# Shaping a minibinder against histidinol-phosphatase

The target is a bacterial histidinol-phosphatase, an enzyme of histidine biosynthesis.

Target sequence: MTVAPLLFESHSHTPLCMHADGQPTEYAAVAEARGLRGLLVTCHNPMPSGFSHAVRMREDQFEEYVDLVAQTREEWEGRVDVRLGLEADYFEGYEAYLEKQLDSAEFHFVLGSVHPQIPEYRARYWNSNPQEMQRLYFRLLAKAAETKLFDSLAHPDLIKNFTADGWQPEAVLDDIREALDRIAATGIAMELNTSGVNKKISEMNPFPGMLKEMCQRGIPVTLGADAHQPERVADGYEIALQKLSDAGYEDVHFFLNRKRQTVSIADAKASLRSLEA

Its site includes loops bearing Met18 to Asp21, His53 to Val55, Gln117, Ile118, Lys199 and Lys200, alongside helical residues such as Pro15, Pro119, Arg122 and Phe162. The 67-residue binder faces it with its first two helices.

Starting binder: MSEREKRDYNFLERLAPLFLAMRNGKKKPTKEQKETYFELFAKLDNNDPIDEAVLARVRELEKQIYA

Modelled complex:
């Protein structure tokens, strides 16, 4: 029984970020094979003054990025719905820069990310106490939501991957809850990111307990593989949908023209196709 | 910066030019070379220690790509 494609991959990259392989057309081909309706290309935003320069496109490549996605959208018209998005870093003090950047092109979806591993974050925020680093991270997520610049918060427990030896989520659960109260008040979505299964703490971002807390607050969820290679498009989506259902969600979301779209988890599961022979 | 932070920064500064060489070079990297690069980059994503064994893998990949 064949079900019409319903889902988007909402977190995918291009080689412009200097750590992804494959052009968007290759990602779109995998999206088609896996039964996705579309692909949001959400590469790392350019930032000013050399900010984390080794892992993002340069400012003078921004127009190239927009054109690349537009060309791919035209190539796949009528097959895979390819849309322009961005993974934009939230870092205190860059809000005006981001606002101008986000107004400069017709983005369909904007992920807001707090990346604790970049040199600027390390220089400003890292210390010897992993729980303090964790508490700050969740507070920064809430601040990111409160800017109203983003549609969804990416991989919203990523700090666990950089404080793994001291990761005991129960010890910071009250801080997570406080952040989620603030986040929920904004109406922003949050991501369930499948790439975490490939990391030291082998679990998706965020962990199941946090998904349950998000669900209790009515926070909408977007899916993303954080695909840095074409074969990772929609990787782990079947398992991710089950984790959402286990947390109490009935729906999953993606964005078009900055507006949230809804797909029931049951329909989403039925729409996916395996790449297995 | 701590010794760990300095090591992580030096590792990232080696990986970025290597990626550009793989993408922009005359020879297309092999599947194994691309896989090795992404495995090495994942060390940063996982906050794994960047020890001498990891650095040796970077040097080997650099030899293959810059040759």

Every structure and binding effect here is computed, and none is measured. Each step makes swaps in the parent, the best design so far, and is judged against it.

## Step 1

What do A16Q, F19K and Y37N do to affinity for the target? They are predicted to reduce it, and the parent stays.

In the parent, Ala16 rests on target Ala54, Phe19 covers target Pro15 and Met18 to Ala20, and Tyr37 hydrogen-bonds to the target's Met18 backbone. The variant cannot be placed reliably. Losing aromatic surface may hurt, but the swaps cannot be judged separately.

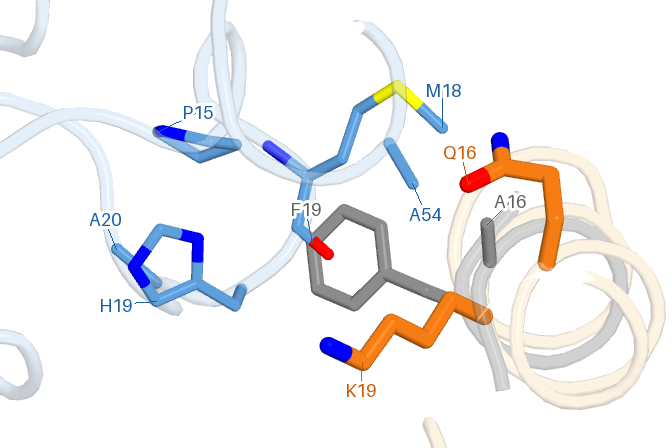
F19K and A16Q overlaid on the parent's pose, with old side chains gray, new ones orange, and target Pro15, Met18 to Ala20 and Ala54 blue. In every panel, a dashed line is a polar contact in that particular model; only those that persist from model to model count as bonds in the text.

## Step 2

Would you expect M1L and E5D to help the binder engage the target? Yes, they are predicted to help greatly, and this variant becomes the parent.

Met1 had no lasting contact, whereas Leu1 packs against target Arg122 and Ala123. Glu5 only grazed Arg122; the shorter Asp5 forms a salt bridge with it, replacing the one from binder Asp8. Binder Tyr9 also gains packing on target Ile118 and hydrogen bonds to the Gln117 and Ile118 backbone. Together, the swaps seem to seat the first helix better.

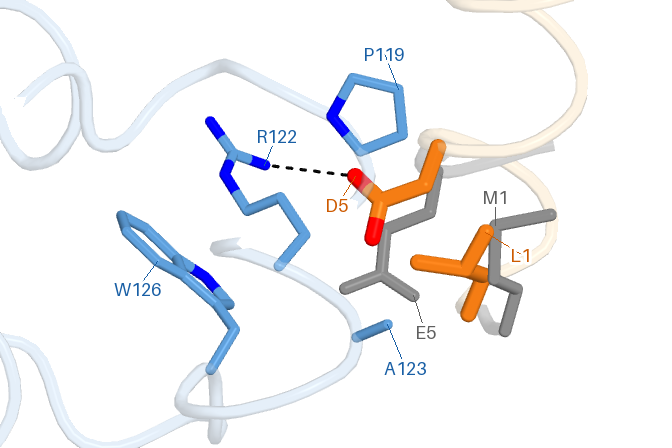
M1L and E5D beside target Arg122 and Ala123.

## Step 3

What affinity change is expected from K34R, F41R and N46Y? A large decrease, so the parent stands.

Binder Lys34 paired with target Asp21, Phe41 packed on target His19 and Val55, and Asn46 brushed the loop around target Lys200. No dependable pose emerges. Arginine preserves the charge at 34, but at 41 it puts charge on a partly nonpolar patch, a plausible cost.

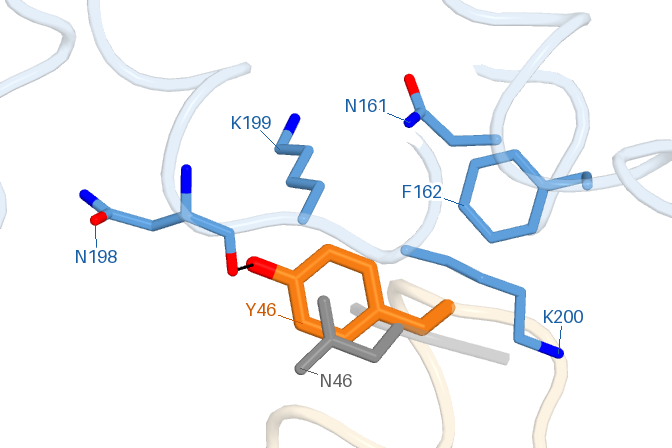
N46Y near target Asn161, Phe162 and Asn198 to Lys200.

## Step 4

Would E13T, R23V and F41K leave the binder binding any differently from the parent? Yes, far more weakly in the prediction, and they are dropped.

The binder moves to a different pose. Thr13 loses the hydrogen bond Glu13 made to target His53, and Val23 gives up Arg23's packing on target Pro15. Lys41 leaves target His19 and Val55 to hydrogen-bond with Ser49 and Tyr94. These new bonds apparently cannot replace the original fit.

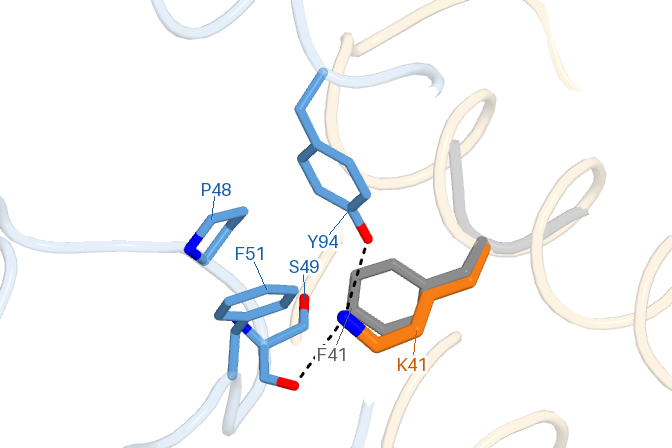
F41K near target Ser49 and Tyr94, with the old binder overlaid on the new pose.

## Step 5

How do E13Q and F38I affect affinity? They lower it sharply in the model, and neither is kept.

Binder Glu13 bonded to target His53, while Phe38 lay across target His19, Ala20 and Asp21. The variant's placement is uncertain. Glutamine can still hydrogen-bond but lacks the charge, and branched isoleucine lacks a flat face; either difference could matter.

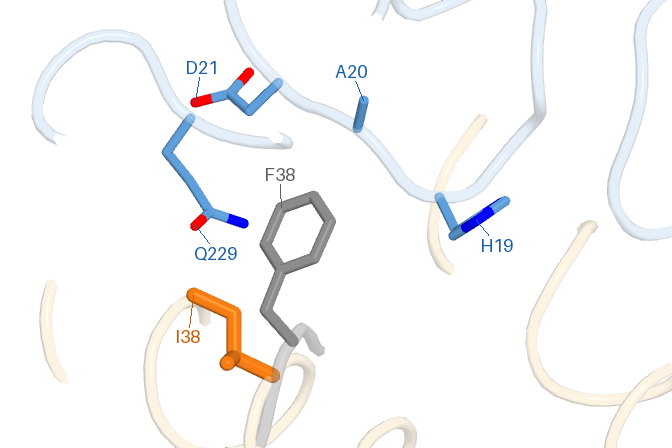
F38I beside target His19, Ala20 and Asp21.

## Step 6

Should Y9I, F19R and N47T help engagement? No, they are expected to hinder it badly, and the parent remains.

Isoleucine has no hydroxyl to offer the target backbone that Tyr9 bonded. Arginine brings charge where Phe19 covered nonpolar target Pro15 and Met18, and threonine replaces the Asn47 that rested on target Phe162. Without a trustworthy pose, these are only candidate causes.

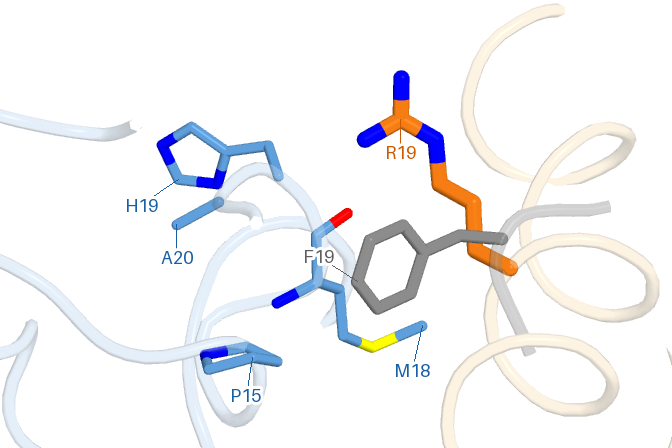
F19R overlaid on the parent's pose near target Pro15 and Met18.

## Step 7

What should happen to affinity with Y9Q, F38V and L44Q? A steep fall is predicted, leaving the parent in place.

No convincing complex results. Binder Leu44 only skimmed target Phe162, but Tyr9 packed on target Ile118 and Pro119, and Phe38 on the target's His19 loop. Removing both rings probably sacrifices much of the fit.

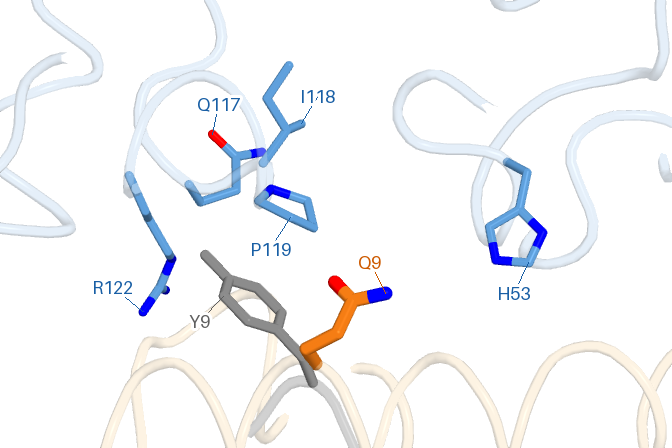
Y9Q near target Gln117, Ile118 and Pro119.

## Step 8

Would L12I and D45W change how the binder holds on? Yes, the modelled hold is much weaker, and both are discarded.

Leu12 packed on target Ala54 and Val55, but Ile12 only grazes Ala54. Asp45 made little contact, while Trp45 reaches target Val55 and Gln117. Meanwhile, binder Tyr9 loses its backbone hydrogen bonds and its packing on target Ile118. The added bulk or altered branching may unseat the first helix.

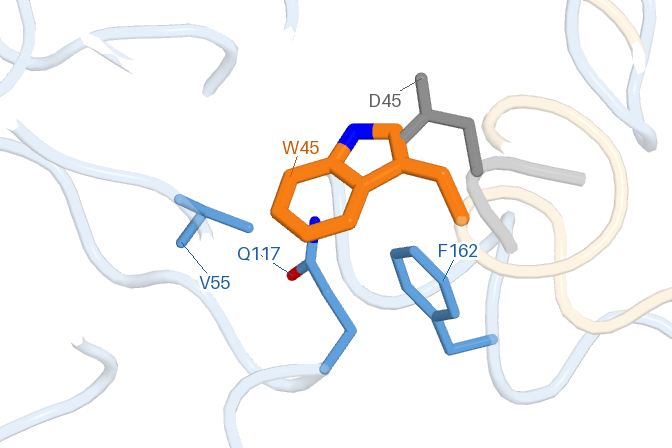
D45W among target Val55, Gln117 and Phe162.

## Step 9

What do L1V and F19Y do to affinity? They reduce the predicted affinity, so the parent stays.

The shorter Val1 loses Leu1's packing on target Arg122 and Ala123. Tyr19 keeps Phe19's packing and adds hydrogen bonds to the target backbone at Pro15 and Ala20. Yet binder Tyr9 loses its Gln117 and Ile118 contacts, and binder Asp8 pairs with Arg122 again. The first helix seems to slip back toward its starting arrangement, outweighing the new bonds.

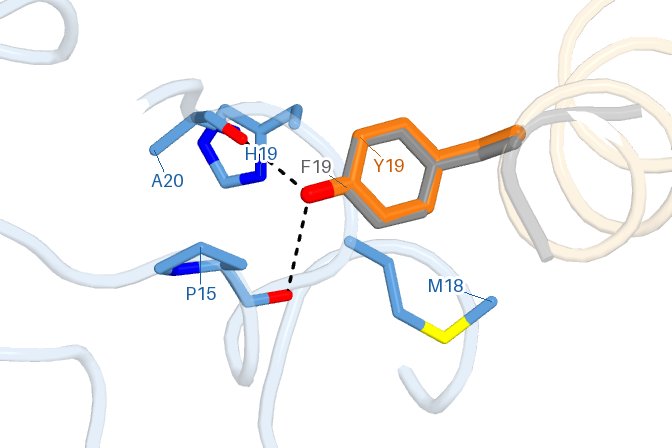
F19Y beside target Pro15, Met18 and Ala20.

## Step 10

Would you expect Y9P and Y37R to aid engagement? No, the computation has them hindering it severely, and they are set aside.

Both binder tyrosines bonded to target backbone, Tyr9 at Gln117 and Ile118, and Tyr37 at Met18. The variant finds no reliable pose. Proline may also distort the first helix, since it cannot donate a helical hydrogen bond.

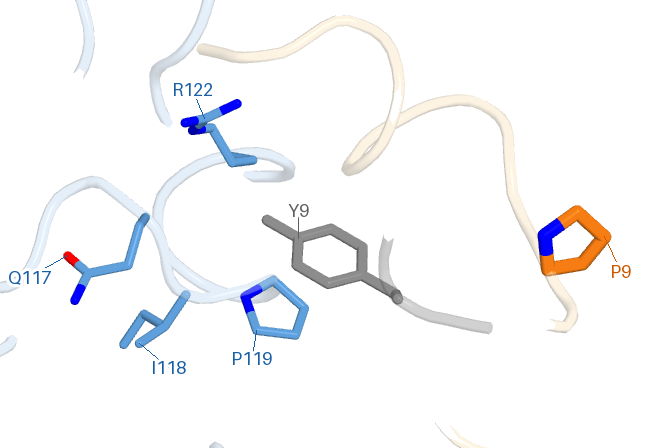
Y9P overlaid on the parent's pose near target Gln117 to Pro119.

## Step 11

What is the expected affinity change with E13Q and F41S? A large drop, and the parent is retained.

Small, polar serine probably cannot cover target His19 and Val55 as Phe41 did, and the binder's partner for target His53 loses its charge. The pose is unresolved. E13Q also appeared in step 5, but never alone, so its own cost remains unknown.

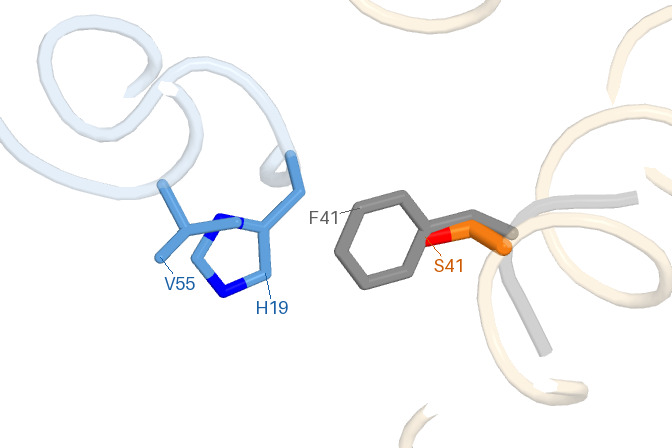
F41S beside target His19 and Val55.

## Step 12

Would Y9D and F41Y bind any differently from the parent? Yes, far more weakly by prediction, so neither carries forward.

Tyr41 preserves Phe41's packing on target His19 and Val55. Asp9 still touches target Pro119 but loses Tyr9's contacts with Gln117 and Ile118, and binder Leu1 leaves target Arg122. Binder Asn46 gains a bond to the target's Lys200 backbone. The losses point toward position 9, though this is an inference.

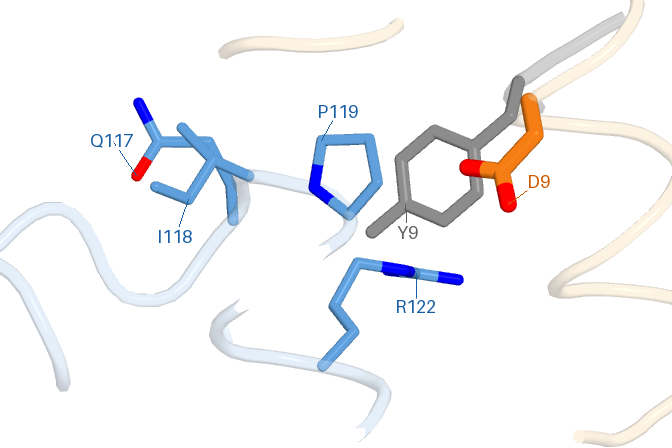
Y9D near target Gln117, Ile118 and Pro119.

## Step 13

What do E13Y and F38M mean for affinity? They lower it in the prediction, and the parent holds.

Tyr13 trades Glu13's hydrogen bond to target His53 for packing on His53 and Ala54. Met38 keeps target His19 and reaches Gln229, but loses Ala20 and Asp21. Binder Tyr9 shifts its hydrogen bonding to the target's Pro119 backbone, and target Arg122 gains binder Asp8 while losing Leu1. The rearranged interface appears to fit less well.

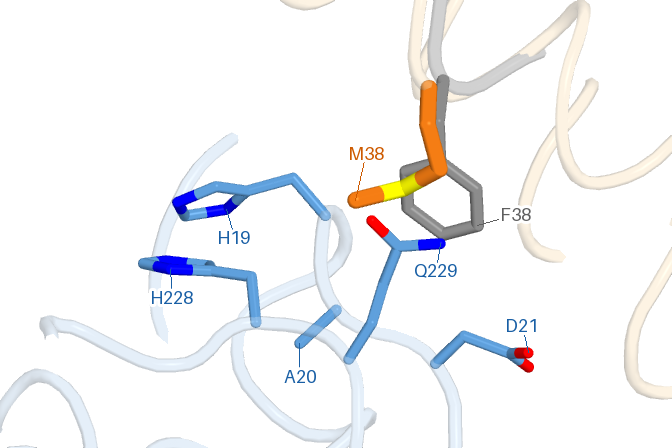
F38M near target His19 to Asp21 and Gln229.

## Step 14

Should D5N, R23F and F41A help the binder engage? No, they are predicted to hinder it heavily, and all are dropped.

Neutral asparagine cannot form Asp5's salt bridge with target Arg122, and alanine removes the ring that covered target His19 and Val55. Phenylalanine might suit target Pro15, where Arg23 packed, but with no credible pose we cannot tell.

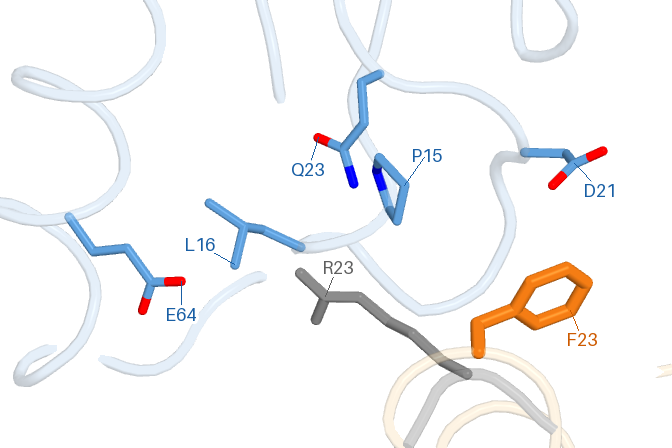
R23F overlaid on the parent's pose near target Pro15 and Leu16.

## Step 15

Where is affinity expected to go with Y9K, F38W and D48N? Far down, so the parent continues.

Binder Asp48 had no persistent contact. Flexible lysine replaces the Tyr9 ring against target Ile118 and Pro119, and tryptophan may be too large for Phe38's place on the target's His19 loop. The placement is too uncertain to confirm either explanation.

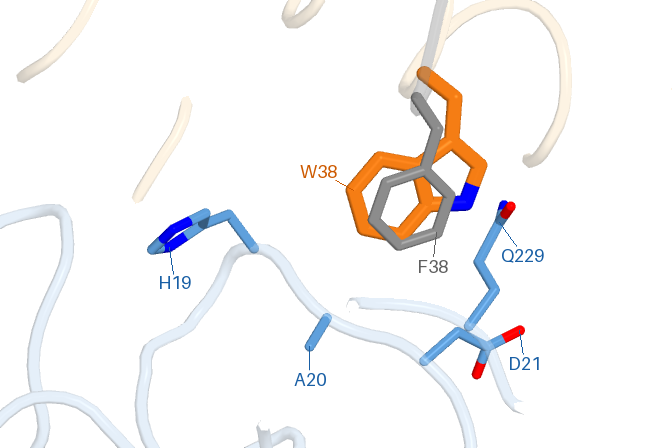
F38W beside target His19, Ala20 and Asp21.

## Step 16

Would L20Q, N47D and R59A alter binding relative to the parent? Yes, it is predicted to strengthen, and this variant becomes the parent.

Gln20 packs on target Met18 as Leu20 did, and binder Ala16 now joins it. Asp47 keeps Asn47's packing on target Phe162 and adds a hydrogen bond from its own backbone to target Lys200. Binder Asn46 also bonds to the Lys200 backbone. Position 59 makes no steady contact either way. Negative charge may suit this lysine-bearing loop, but no swap is tested alone.

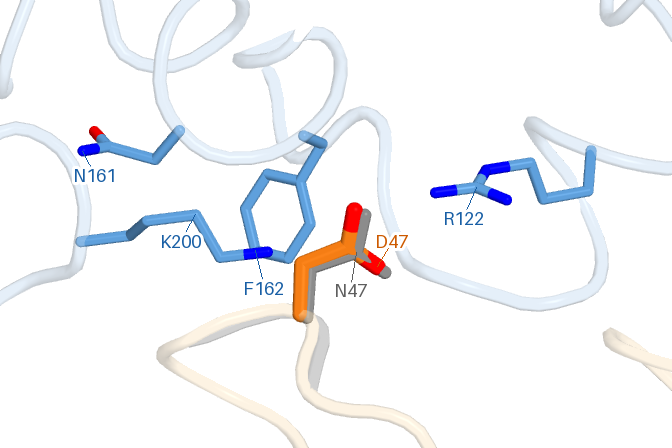
N47D near target Phe162 and Lys200.

## Step 17

What do F19H and Y37W do to affinity? They leave the predicted affinity about the same, and the parent is kept.

Binder His19 retains Phe19's packing and adds hydrogen bonds to target Asp21 and the Ala20 backbone. Trp37 packs on target His19 but loses Tyr37's bond to the Met18 backbone. Binder Lys34 also loses its salt bridge with Asp21, while Asp5 and Phe38 gain packing on target Arg122 and Gln229, respectively. Gains and losses seem to cancel.

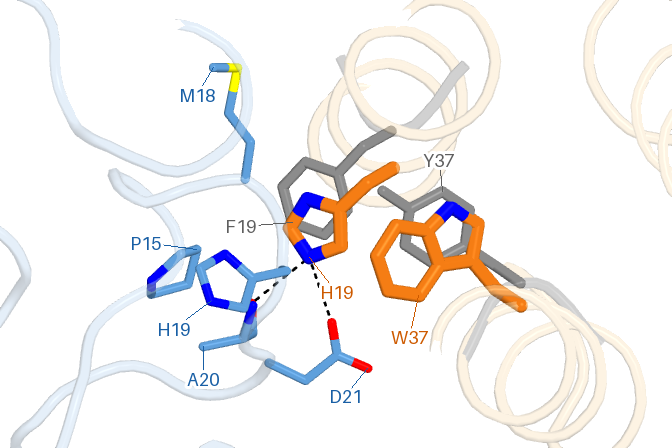
F19H and Y37W around target Pro15 and Met18 to Asp21.

## What the target wants

The best design comes from step 16 and carries M1L, E5D, L20Q, N47D and R59A. Its interface is modelled with confidence, and it is predicted to bind far better than the start.

Final binder: LSERDKRDYNFLERLAPLFQAMRNGKKKPTKEQKETYFELFAKLDNDDPIDEAVLARVAELEKQIYA

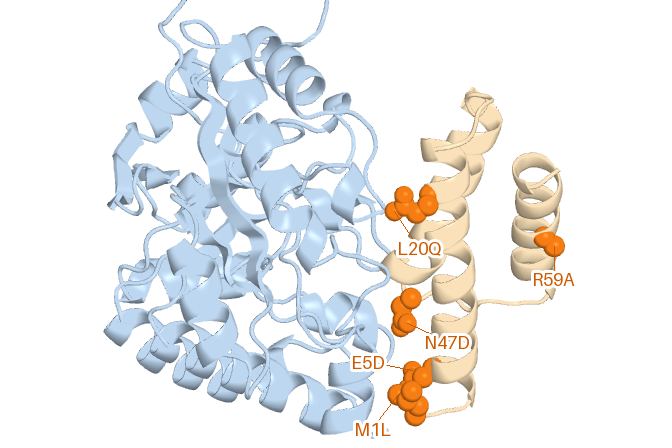
The final complex, with the target pale blue, the binder pale orange and side chains changed from the start as orange spheres.

On the binder's first helix, the predictions favor Leu1 and Asp5 against target Arg122, Tyr9 along Gln117 to Pro119, Leu12 on Ala54 and Val55, and Glu13 at His53. Position 19 appears to need a ring over target Pro15 and Met18, with histidine tolerated alongside Trp37.

On the second helix, they favor Phe38 and Phe41 around target His19, supported by Tyr37 at the Met18 backbone and Lys34 at Asp21. Asn46 and the adjoining Asp47 suit the target's Lys200 loop.

Because the swaps came in groups, these preferences are inferences. The predictions argue against replacing the interface rings with small, branched or charged side chains, and against buying new contacts at the cost of Tyr9's hold on the target backbone.